# Side-chain changes in a minibinder against a bacterial Fido domain

The target was a bacterial Fido domain-containing protein, possibly a single domain of it. Its site consisted mostly of helices, with a nonpolar center bordered by polar residues and loops. All structures and binding effects reported here were computed with a model, and none was measured.

Target sequence: MIRLAKGQVLQMHAELIAAAGGSSGIRDEALLDAALAAPFMSFGGMDLYPSLEQKAARLGYGLIKNHAMIDGNKRIGAHAMLVFLALNGIRLQYTQEELYTIILDVASGKSSQENLLTWIEAHKKT

Starting binder, 93 residues: DEELLSLYESIKKKFLKKFKARGDEDLIDFFLLFMTIVRLLLENEDGDEEKLEEAFDEFRDFVKDIDEEAVALVVELMEAIKKVKAGKKEEEQ

Predicted structure:
């Protein structure tokens, strides 16, 4: 399993801000650390998110909802999730409109972490 | 490989300039996603050539109806990566 390092996520965020605008920087570093760690947590020797898809959904959801960055939380949440899946061999097929819609729904509270997981599973390339 | 990294950065610059001129933020975001996936797959020595080809195929399909120059740049990057990988195999003999 290939896991994103904090520095890699911060580099991705910086590139997104530089390209599209917004304020750079971290609003709450503890919330960032929590979002990055949560997908890989275990309890009693059992992973809380056993599958790659579950880990990816937790990663994207946590980055969006924890709102750890000053700007670009939706974009870094989407990117980290999609990069994690691609690095680990999970291929998706979706339009930019489909991605935008699910990410916006997560940010607004219309979609849960489980809805995001269902979205990932529904868009896996056959 | 310092030569491949230089080409990677050159191509990234060309795409960003082109896509910023269009004013399409979704295109810029998808491009950055693709370039990040490629870079991280290359940095992973256990990186699967199949995963690299899949990433290139997905991005090429995305841009083929948008910009012919973008397709040409994707092919240029893919060929450069293949050349570097072929050279590494020869050195290991």
């Amino acid at each position: 399993m290939i896991r994103l390092a904090k520095g890699q996520v911060l580099q991705m965020h910086a590139e997104l801000i530089a390209a599209a605008g917004g304020s750079s920087g971290i609003r709450d570093e503890a919330l960032l650390d929590a979002a990055l760690a949560a997908p890989f947590m275990s309890f009693g020797g059992m992973d809380l998110y056993p599958s790659l898809e579950q880990k990816a959904a937790r990663l994207g959801y946590g980055l969006i909802k924890n709102h750890a960055m000053i700007d670009g939380n939706k974009r870094i949440g989407a990117h980290a999730m999609l990069v994690f899946l691609a690095l680990n061999g999970i291929r998706l097929q979706y339009t930019q409109e489909e991605l935008y819609t699910i990410i916006l729904d997560v940010a607004s509270g219309k979609s849960s972490q489980e809805n995001l997981l269902t979205w990932i599973e529904a868009h896996k390339k056959t | 490989d310092e030569e491949l990294l230089s080409l990677y950065e050159s191509i990234k610059k060309k795409f960003l300039k082109k896509f910023k001129a269009r004013g399409d933020e979704d295109l810029i975001d998808f491009f950055l996603l693709f370039m990040t996936i490629v870079r991280l797959l290359l940095e992973n020595e256990d990186g699967d050539e199949e995963k690299l080809e899949e990433a290139f195929d997905e991005f090429r399909d995305f841009v083929k109806d948008i910009d012919e120059e973008a397709v040409a740049l994707v092919v240029e990057l893919m060929e450069a990566i293949k050349k570097v990988k072929a050279g590494k195999k020869e050195e290991e003999q």

Binder helix 2 lay across the site, setting Leu32, Leu33, Thr36, Ile37, Leu40 and Leu41 against a target surface that included Met12, Leu16, Leu82, Val83, Ala86 and Leu87. Helix 3 faced the target loop around Arg91. Each trial was made on, and compared with, the best design so far, called the parent sequence.

## The ends of helix 2 and the face of helix 3

Trial 1 introduced D26E/E43R in helix 2, where Asp26 had grazed target Gln96 and Glu43 had grazed target Gln8. The variant was predicted to bind worse. Glu26 packed against Gln96, while Arg43 remained marginal. Target Glu15 gained a salt bridge with binder Arg39 but also had binder Glu9 close by. That repulsion may have contributed, although the two changes could not be separated.

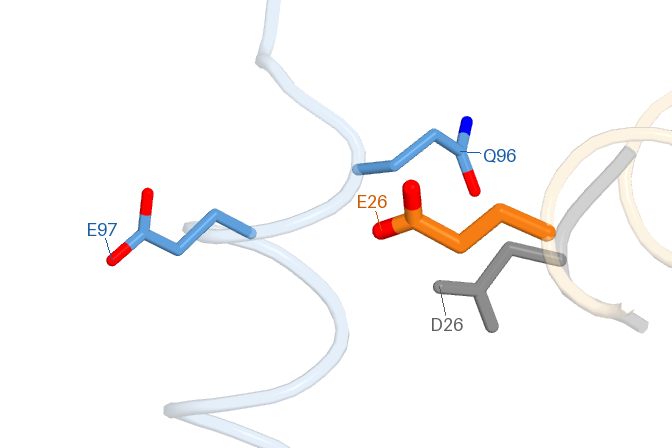
D26E near target Gln96 and Glu97, with the old side chain in gray, the new one in orange and target residues in blue. Dashes in these pictures mark polar contacts in a single prediction; the discussion ignores those that don't recur across predictions.

In trial 2, K51W replaced a helix 3 lysine that hydrogen-bonded to the backbone of target Leu87 and rested on Gly89. Predicted affinity was lower. Trp51 lay against target Ala86 and Arg91 without the hydrogen bond, and its large, rigid ring probably fitted poorly beside this loop.

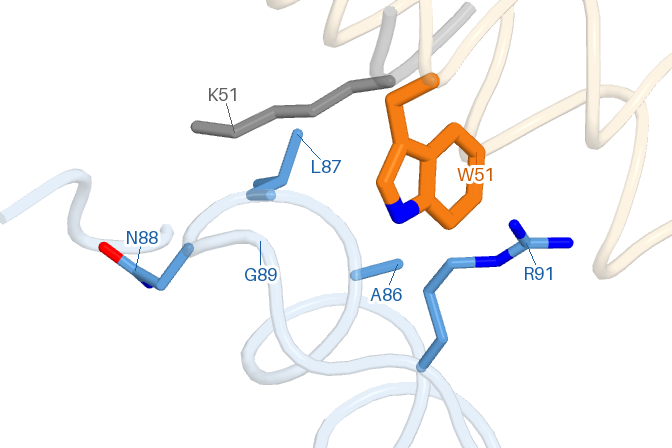
K51W with target Ala86, Leu87, Asn88, Gly89 and Arg91.

Trial 3 tested E58D at a helix 3 glutamate that made only slight contact with target Arg91 and Lys125. Predicted binding was stronger, and the variant became the parent sequence. Asp58 formed salt bridges with both residues. Because the charge was the same, the shorter side chain probably held its carboxylate in a better position.

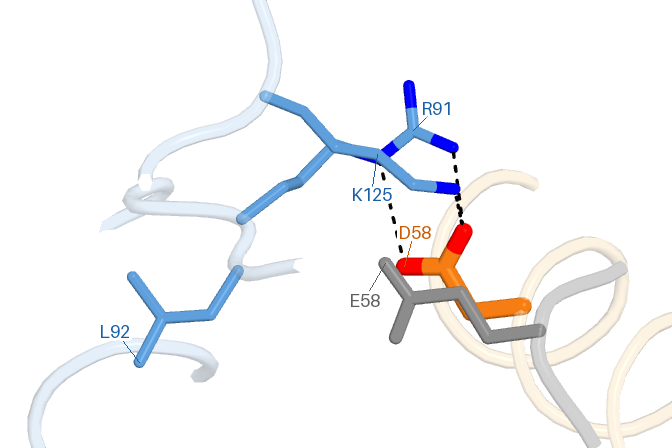
E58D with target Arg91, Leu92 and Lys125.

## Helix 2 and its neighbors

In trial 4, D26G removed a side chain that, in the new parent sequence, packed against target Gln96. Predicted binding was essentially unchanged, and the change was not kept. Gly26 hydrogen-bonded to Gln96 through its backbone, suggesting that the aspartate side chain was dispensable.

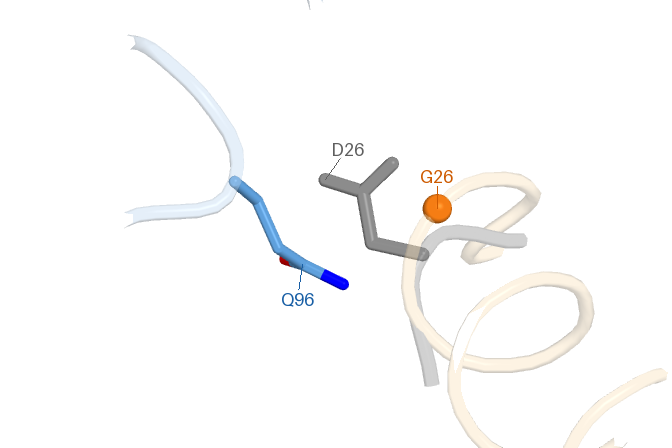
D26G beside target Gln96.

Trial 5 applied F30Q to a phenylalanine that only brushed target Tyr94 and Gln96 in the parent sequence. The change was predicted to be helpful and was carried forward with E58D. Gln30 hydrogen-bonded to Tyr94 and packed against Gln96. A flexible amide plausibly suited this polar edge better than a loosely engaged aromatic ring.

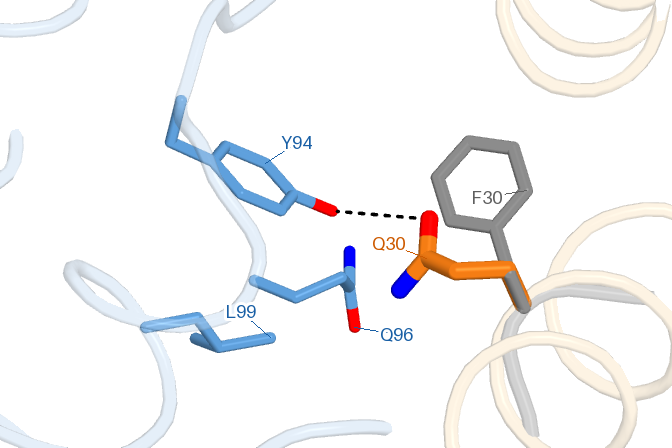
F30Q with target Tyr94, Gln96 and Leu99.

Trial 6 combined L32K/N44D. Leu32 had packed against target Leu16, and Asn44, in the loop after helix 2, against target Ile2. Predicted binding was far weaker. Lys32 shifted to target Ala19, and Asp44 scarcely reached Ile2. Binder Lys51 gained contact with Asn88, but Lys20 left Ala19, and the hydrogen bonds from binder Asp29 to His79 and Gln30 to Tyr94 disappeared. Placing charges against nonpolar residues probably disturbed the fit, though neither change was tested alone.

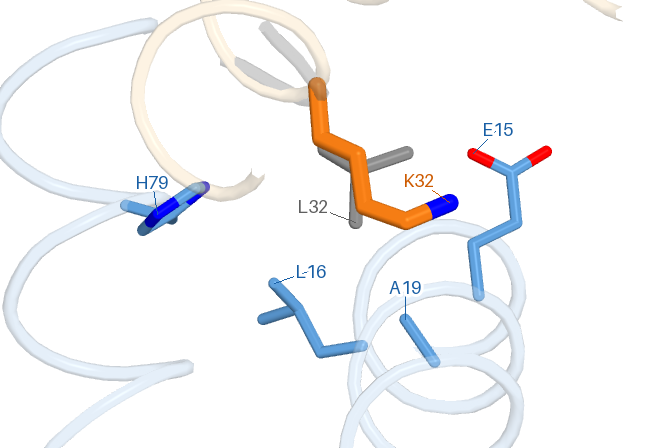
L32K with target Glu15, Leu16, Ala19 and His79.

In trial 7, L33V/E43N altered a leucine resting on target Leu82 and Val83 and the glutamate at the fringe of target Gln8. Predicted affinity stayed about the same, and neither change was retained. Val33 packed against His79 and Leu82, while Asn43 had no stable contact. Binder Asp29 exchanged its backbone hydrogen bond to His79 for packing. A smaller nonpolar residue apparently sufficed at position 33.

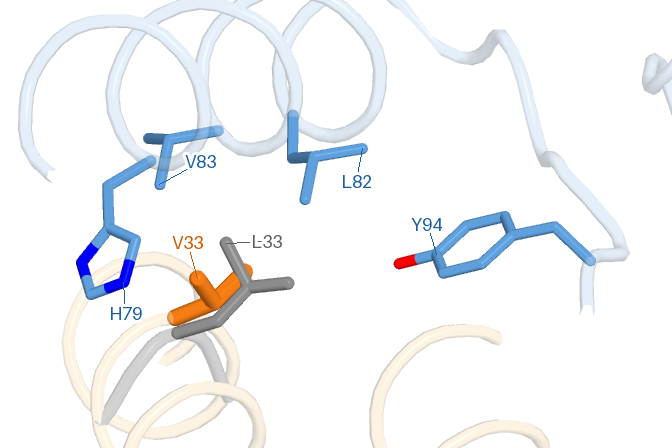
L33V with target His79, Leu82, Val83 and Tyr94.

## The flanks near target Gln96, Arg91 and Gln11

Trial 8 paired D26E/E54K, at residues that packed against target Gln96 and Arg91, respectively. The pair was predicted to be harmless, with no gain, and was set aside. Both contacts persisted, although Lys54 brought a positive charge close to Arg91, suggesting that the charge at position 54 mattered little. The tolerance of D26E here also pointed tentatively to E43R as the liability in trial 1.

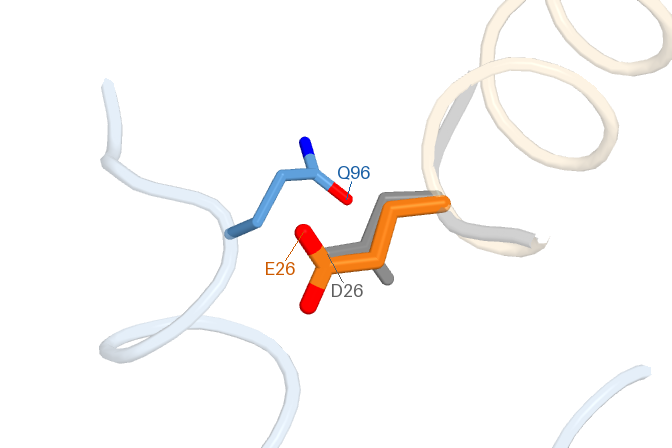
D26E next to target Gln96.

Trial 9 made R39L in helix 2, where the arginine hydrogen-bonded to target Gln11. Predicted binding was comparable, so the parent sequence stayed. Leu39 found no lasting partner, and the bond between binder Gln30 and target Tyr94 was also absent. Neither hydrogen bond appeared essential.

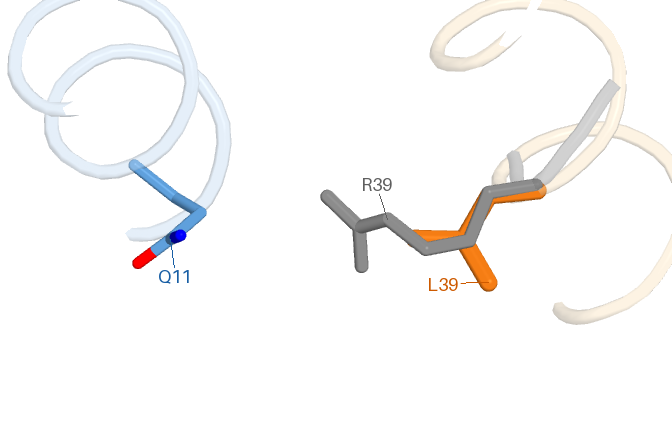
R39L beside target Gln11.

In trial 10, D26T/E54N replaced the same acidic residues that lay against target Gln96 and Arg91. The variant was predicted to bind about equally well and was not adopted. Both packing contacts remained, Thr26 added a hydrogen bond to target Tyr100, and Asn54 added one to Arg91, while binder Gln30 lost its bond to Tyr94. New hydrogen bonds at the edge may have done little more than replace bonds to water.

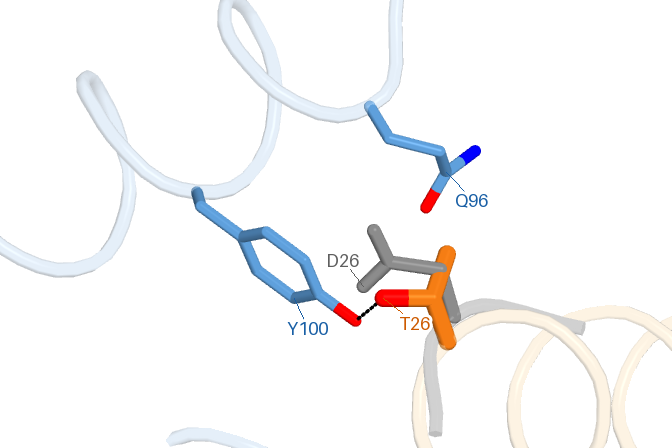
D26T with target Gln96 and Tyr100.

## Around target Ala86, Leu87 and Ile2

Trial 11 introduced I37Y in the middle of helix 2, where isoleucine packed against target Val83 and Ala86. Predicted binding was reduced. Tyr37 contacted Ala86 and Leu87 and hydrogen-bonded to the Ala86 backbone, but both it and binder Thr36 lost Val83. The hydrogen bonds of binder Asp29 and Gln30 vanished, Arg39 packed against target Gln11, and Glu9 approached the like charge of target Glu15. The ring probably could not reproduce the close nonpolar fit of isoleucine.

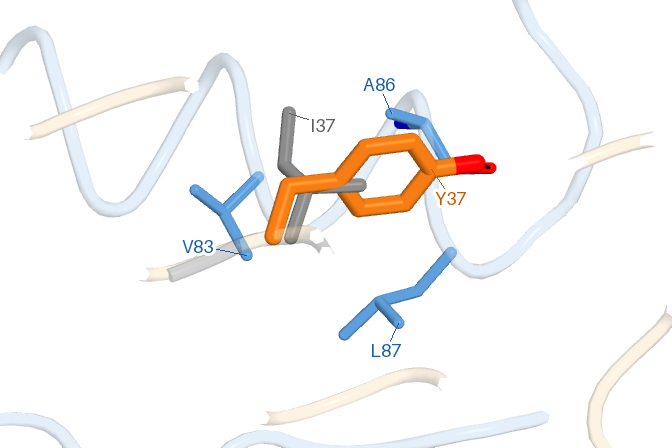
I37Y with target Val83, Ala86 and Leu87.

In trial 12, K51V replaced the lysine that packed against target Leu87 and bonded to its backbone. Predicted affinity was similar, and lysine was retained. Val51 only skimmed Ala86, Leu87 and Gly89. Binder Leu32 gained contact with target Glu15, and Gln30 lost its bond to Tyr94. Since valine also lacked the lysine's hydrogen bond, the penalty for tryptophan in trial 2 more likely came from bulk.

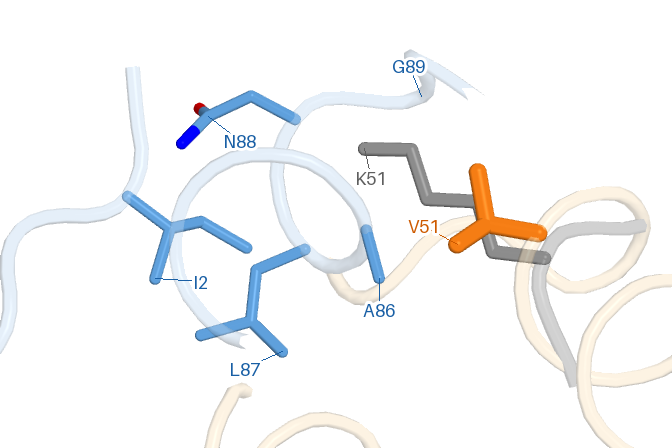
K51V with target Ile2, Ala86, Leu87, Asn88 and Gly89.

Trial 13 combined N44M/E54G, at residues in contact with target Ile2 and Arg91, respectively. Predicted binding showed no clear change, and the pair was dropped. Met44 preserved the packing against Ile2, as a nonpolar side chain might, whereas Gly54 hardly met Arg91. The side chain at position 54 again seemed to contribute little.

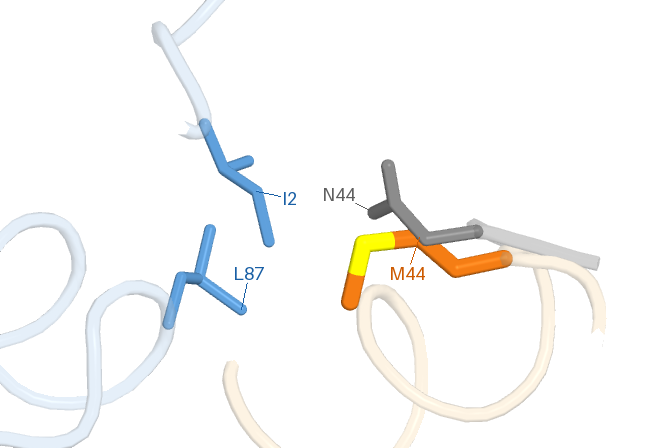
N44M with target Ile2 and Leu87.

## Helix 3 and helix 4

Trial 14 tested F62L at a helix 3 phenylalanine that lay against target Gln96. The change was predicted to be neutral and was not kept. Leu62 made no consistent target contact, while binder Glu54 formed a salt bridge with Arg91. Either the ring contributed little or the salt bridge offset its loss.

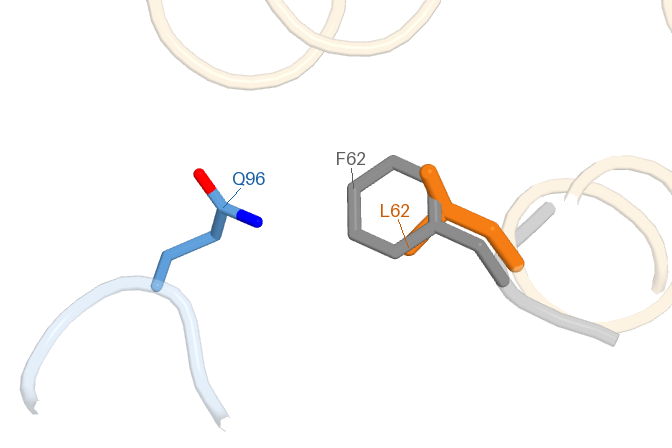
F62L near target Gln96.

In trial 15, E53D shortened a helix 3 residue that had no stable contact with the target. Predicted affinity remained level, leaving the parent sequence in place. Asp53 likewise stayed clear of the target. Binder Asp29 lost its backbone hydrogen bond to His79, at no evident cost.

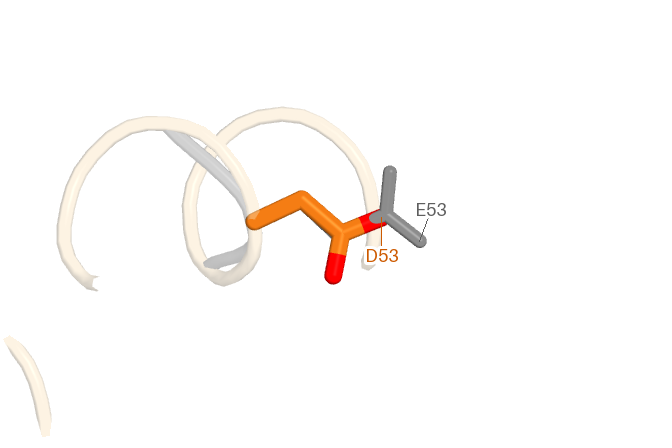
E53D, with no target residue close enough to be drawn.

Trial 16 introduced E54G/G87R. Glu54 had packed against target Arg91, while binder Gly87, in helix 4, had no persistent target contact. The variant was predicted to bind better and became the parent sequence. Gly54 only grazed Arg91, and binder Arg87 remained off the interface. Binder Lys51 gained packing against target Asn88 and Gly89, and Gln30 lost its bond to Tyr94. These contacts did not clearly explain the gain. E54G had brought none alongside N44M, so arginine may have stabilized helix 4, but G87R was never tested alone.

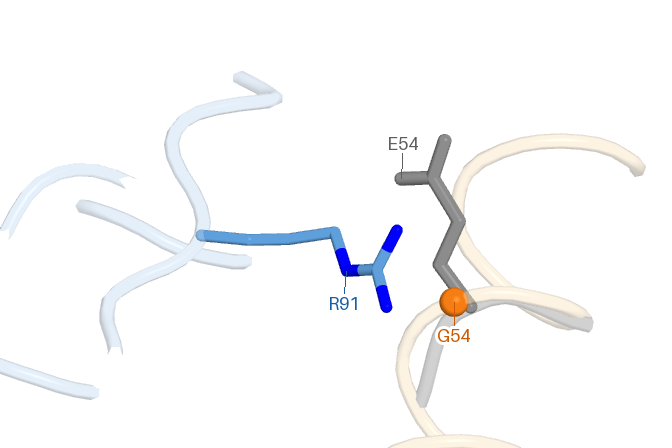
E54G beside target Arg91.

In trial 17, F62Y added a hydroxyl to the ring that packed against target Gln96. Predicted binding was effectively unchanged, and phenylalanine was kept. Tyr62 made only glancing contact with Gln96. Together with the leucine variant, this suggested a minor role for the position.

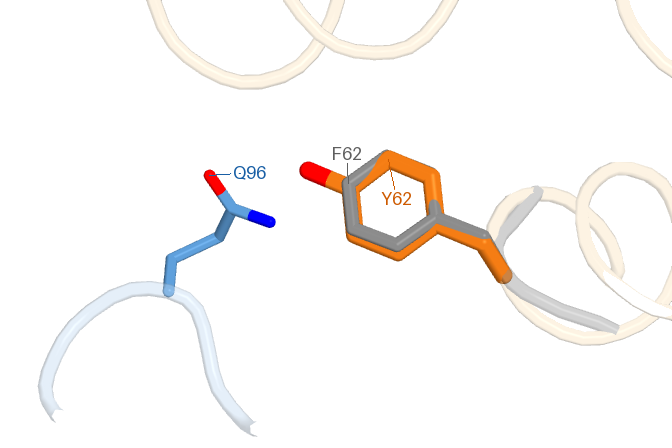
F62Y near target Gln96.

## The center of helix 2

Trial 18 made L40F, enlarging a residue that packed against target Gln8 and Leu87. The variant was predicted to bind about as well as the parent sequence and was not carried forward. Phe40 kept those contacts and also reached Leu4, Met12 and Val83. There was apparently room for a ring, but the wider contact gave no predicted advantage.

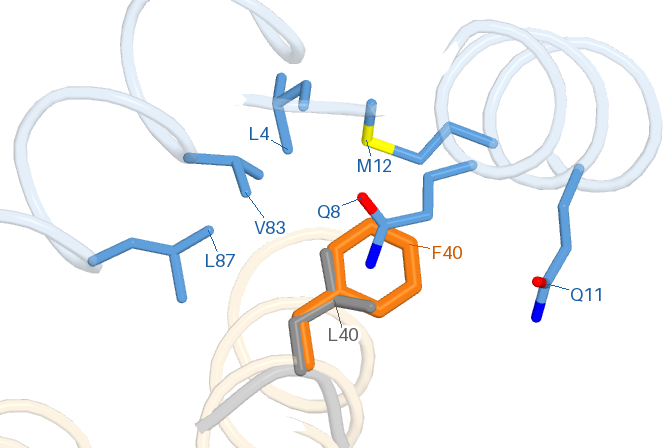
L40F with target Leu4, Gln8, Gln11, Met12, Val83 and Leu87.

In trial 19, I37Q replaced the isoleucine seated on target Val83 and Ala86. The change was predicted to be harmful. Gln37 retained Ala86 but lost Val83, while binder Leu33 gained contact with target His79. Tyrosine had also lost Val83, so this position probably needed a compact nonpolar side chain able to cover both residues.

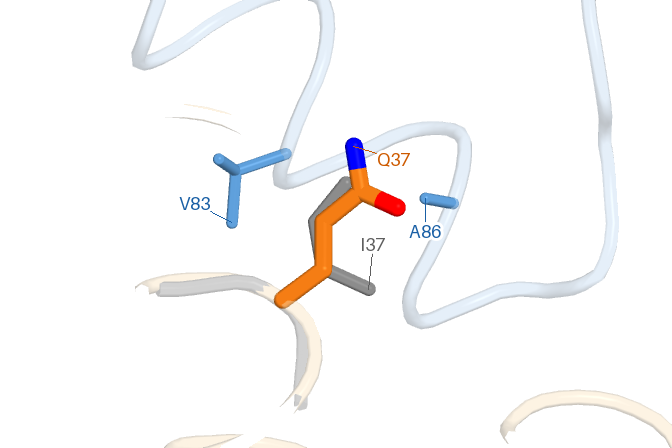
I37Q with target Val83 and Ala86.

## The complete interface

The best design came from trial 16 and carried F30Q/E54G/E58D/G87R. It was predicted to bind far better than the starting binder, and its interface was modelled with confidence.

Final binder: DEELLSLYESIKKKFLKKFKARGDEDLIDQFLLFMTIVRLLLENEDGDEEKLEGAFDDFRDFVKDIDEEAVALVVELMEAIKKVKARKKEEEQ

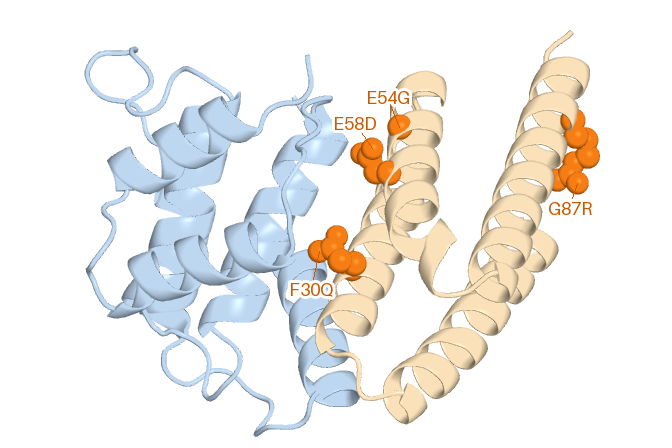
The final complex, with the target in pale blue, the binder in pale orange and side chains that differ from the start as orange spheres.

The predictions favored a largely nonpolar face on binder helix 2: Leu32 on target Leu16, Leu33 on Leu82, Thr36 on Met12 and Val83, Ile37 on Val83 and Ala86, and Leu40 and Leu41 on Leu87. Isoleucine was preferred at position 37, whereas valine at 33 and phenylalanine at 40 were tolerated.

At the edges, the predictions favored a short acidic residue at binder position 58, paired with target Arg91 and Lys125, and glutamine over phenylalanine at 30, against target Gln96. The Gln30 bond to Tyr94 came and went and was absent from the final model. That model also paired binder Lys12 with target Glu15, and binder Glu25 and Asp29 with target Arg75, although these positions were never varied. Binder positions 26, 39, 54 and 62 were permissive, and Gly54 and Arg87 were favored only as a pair.

The predictions argued against tyrosine or glutamine at binder position 37, tryptophan at 51, the D26E/E43R pair and, most strongly, the charged pair L32K/N44D facing target Leu16 and Ile2. Overall, they favored close nonpolar packing at the center and well-placed polar groups at the rim over simply adding contacts.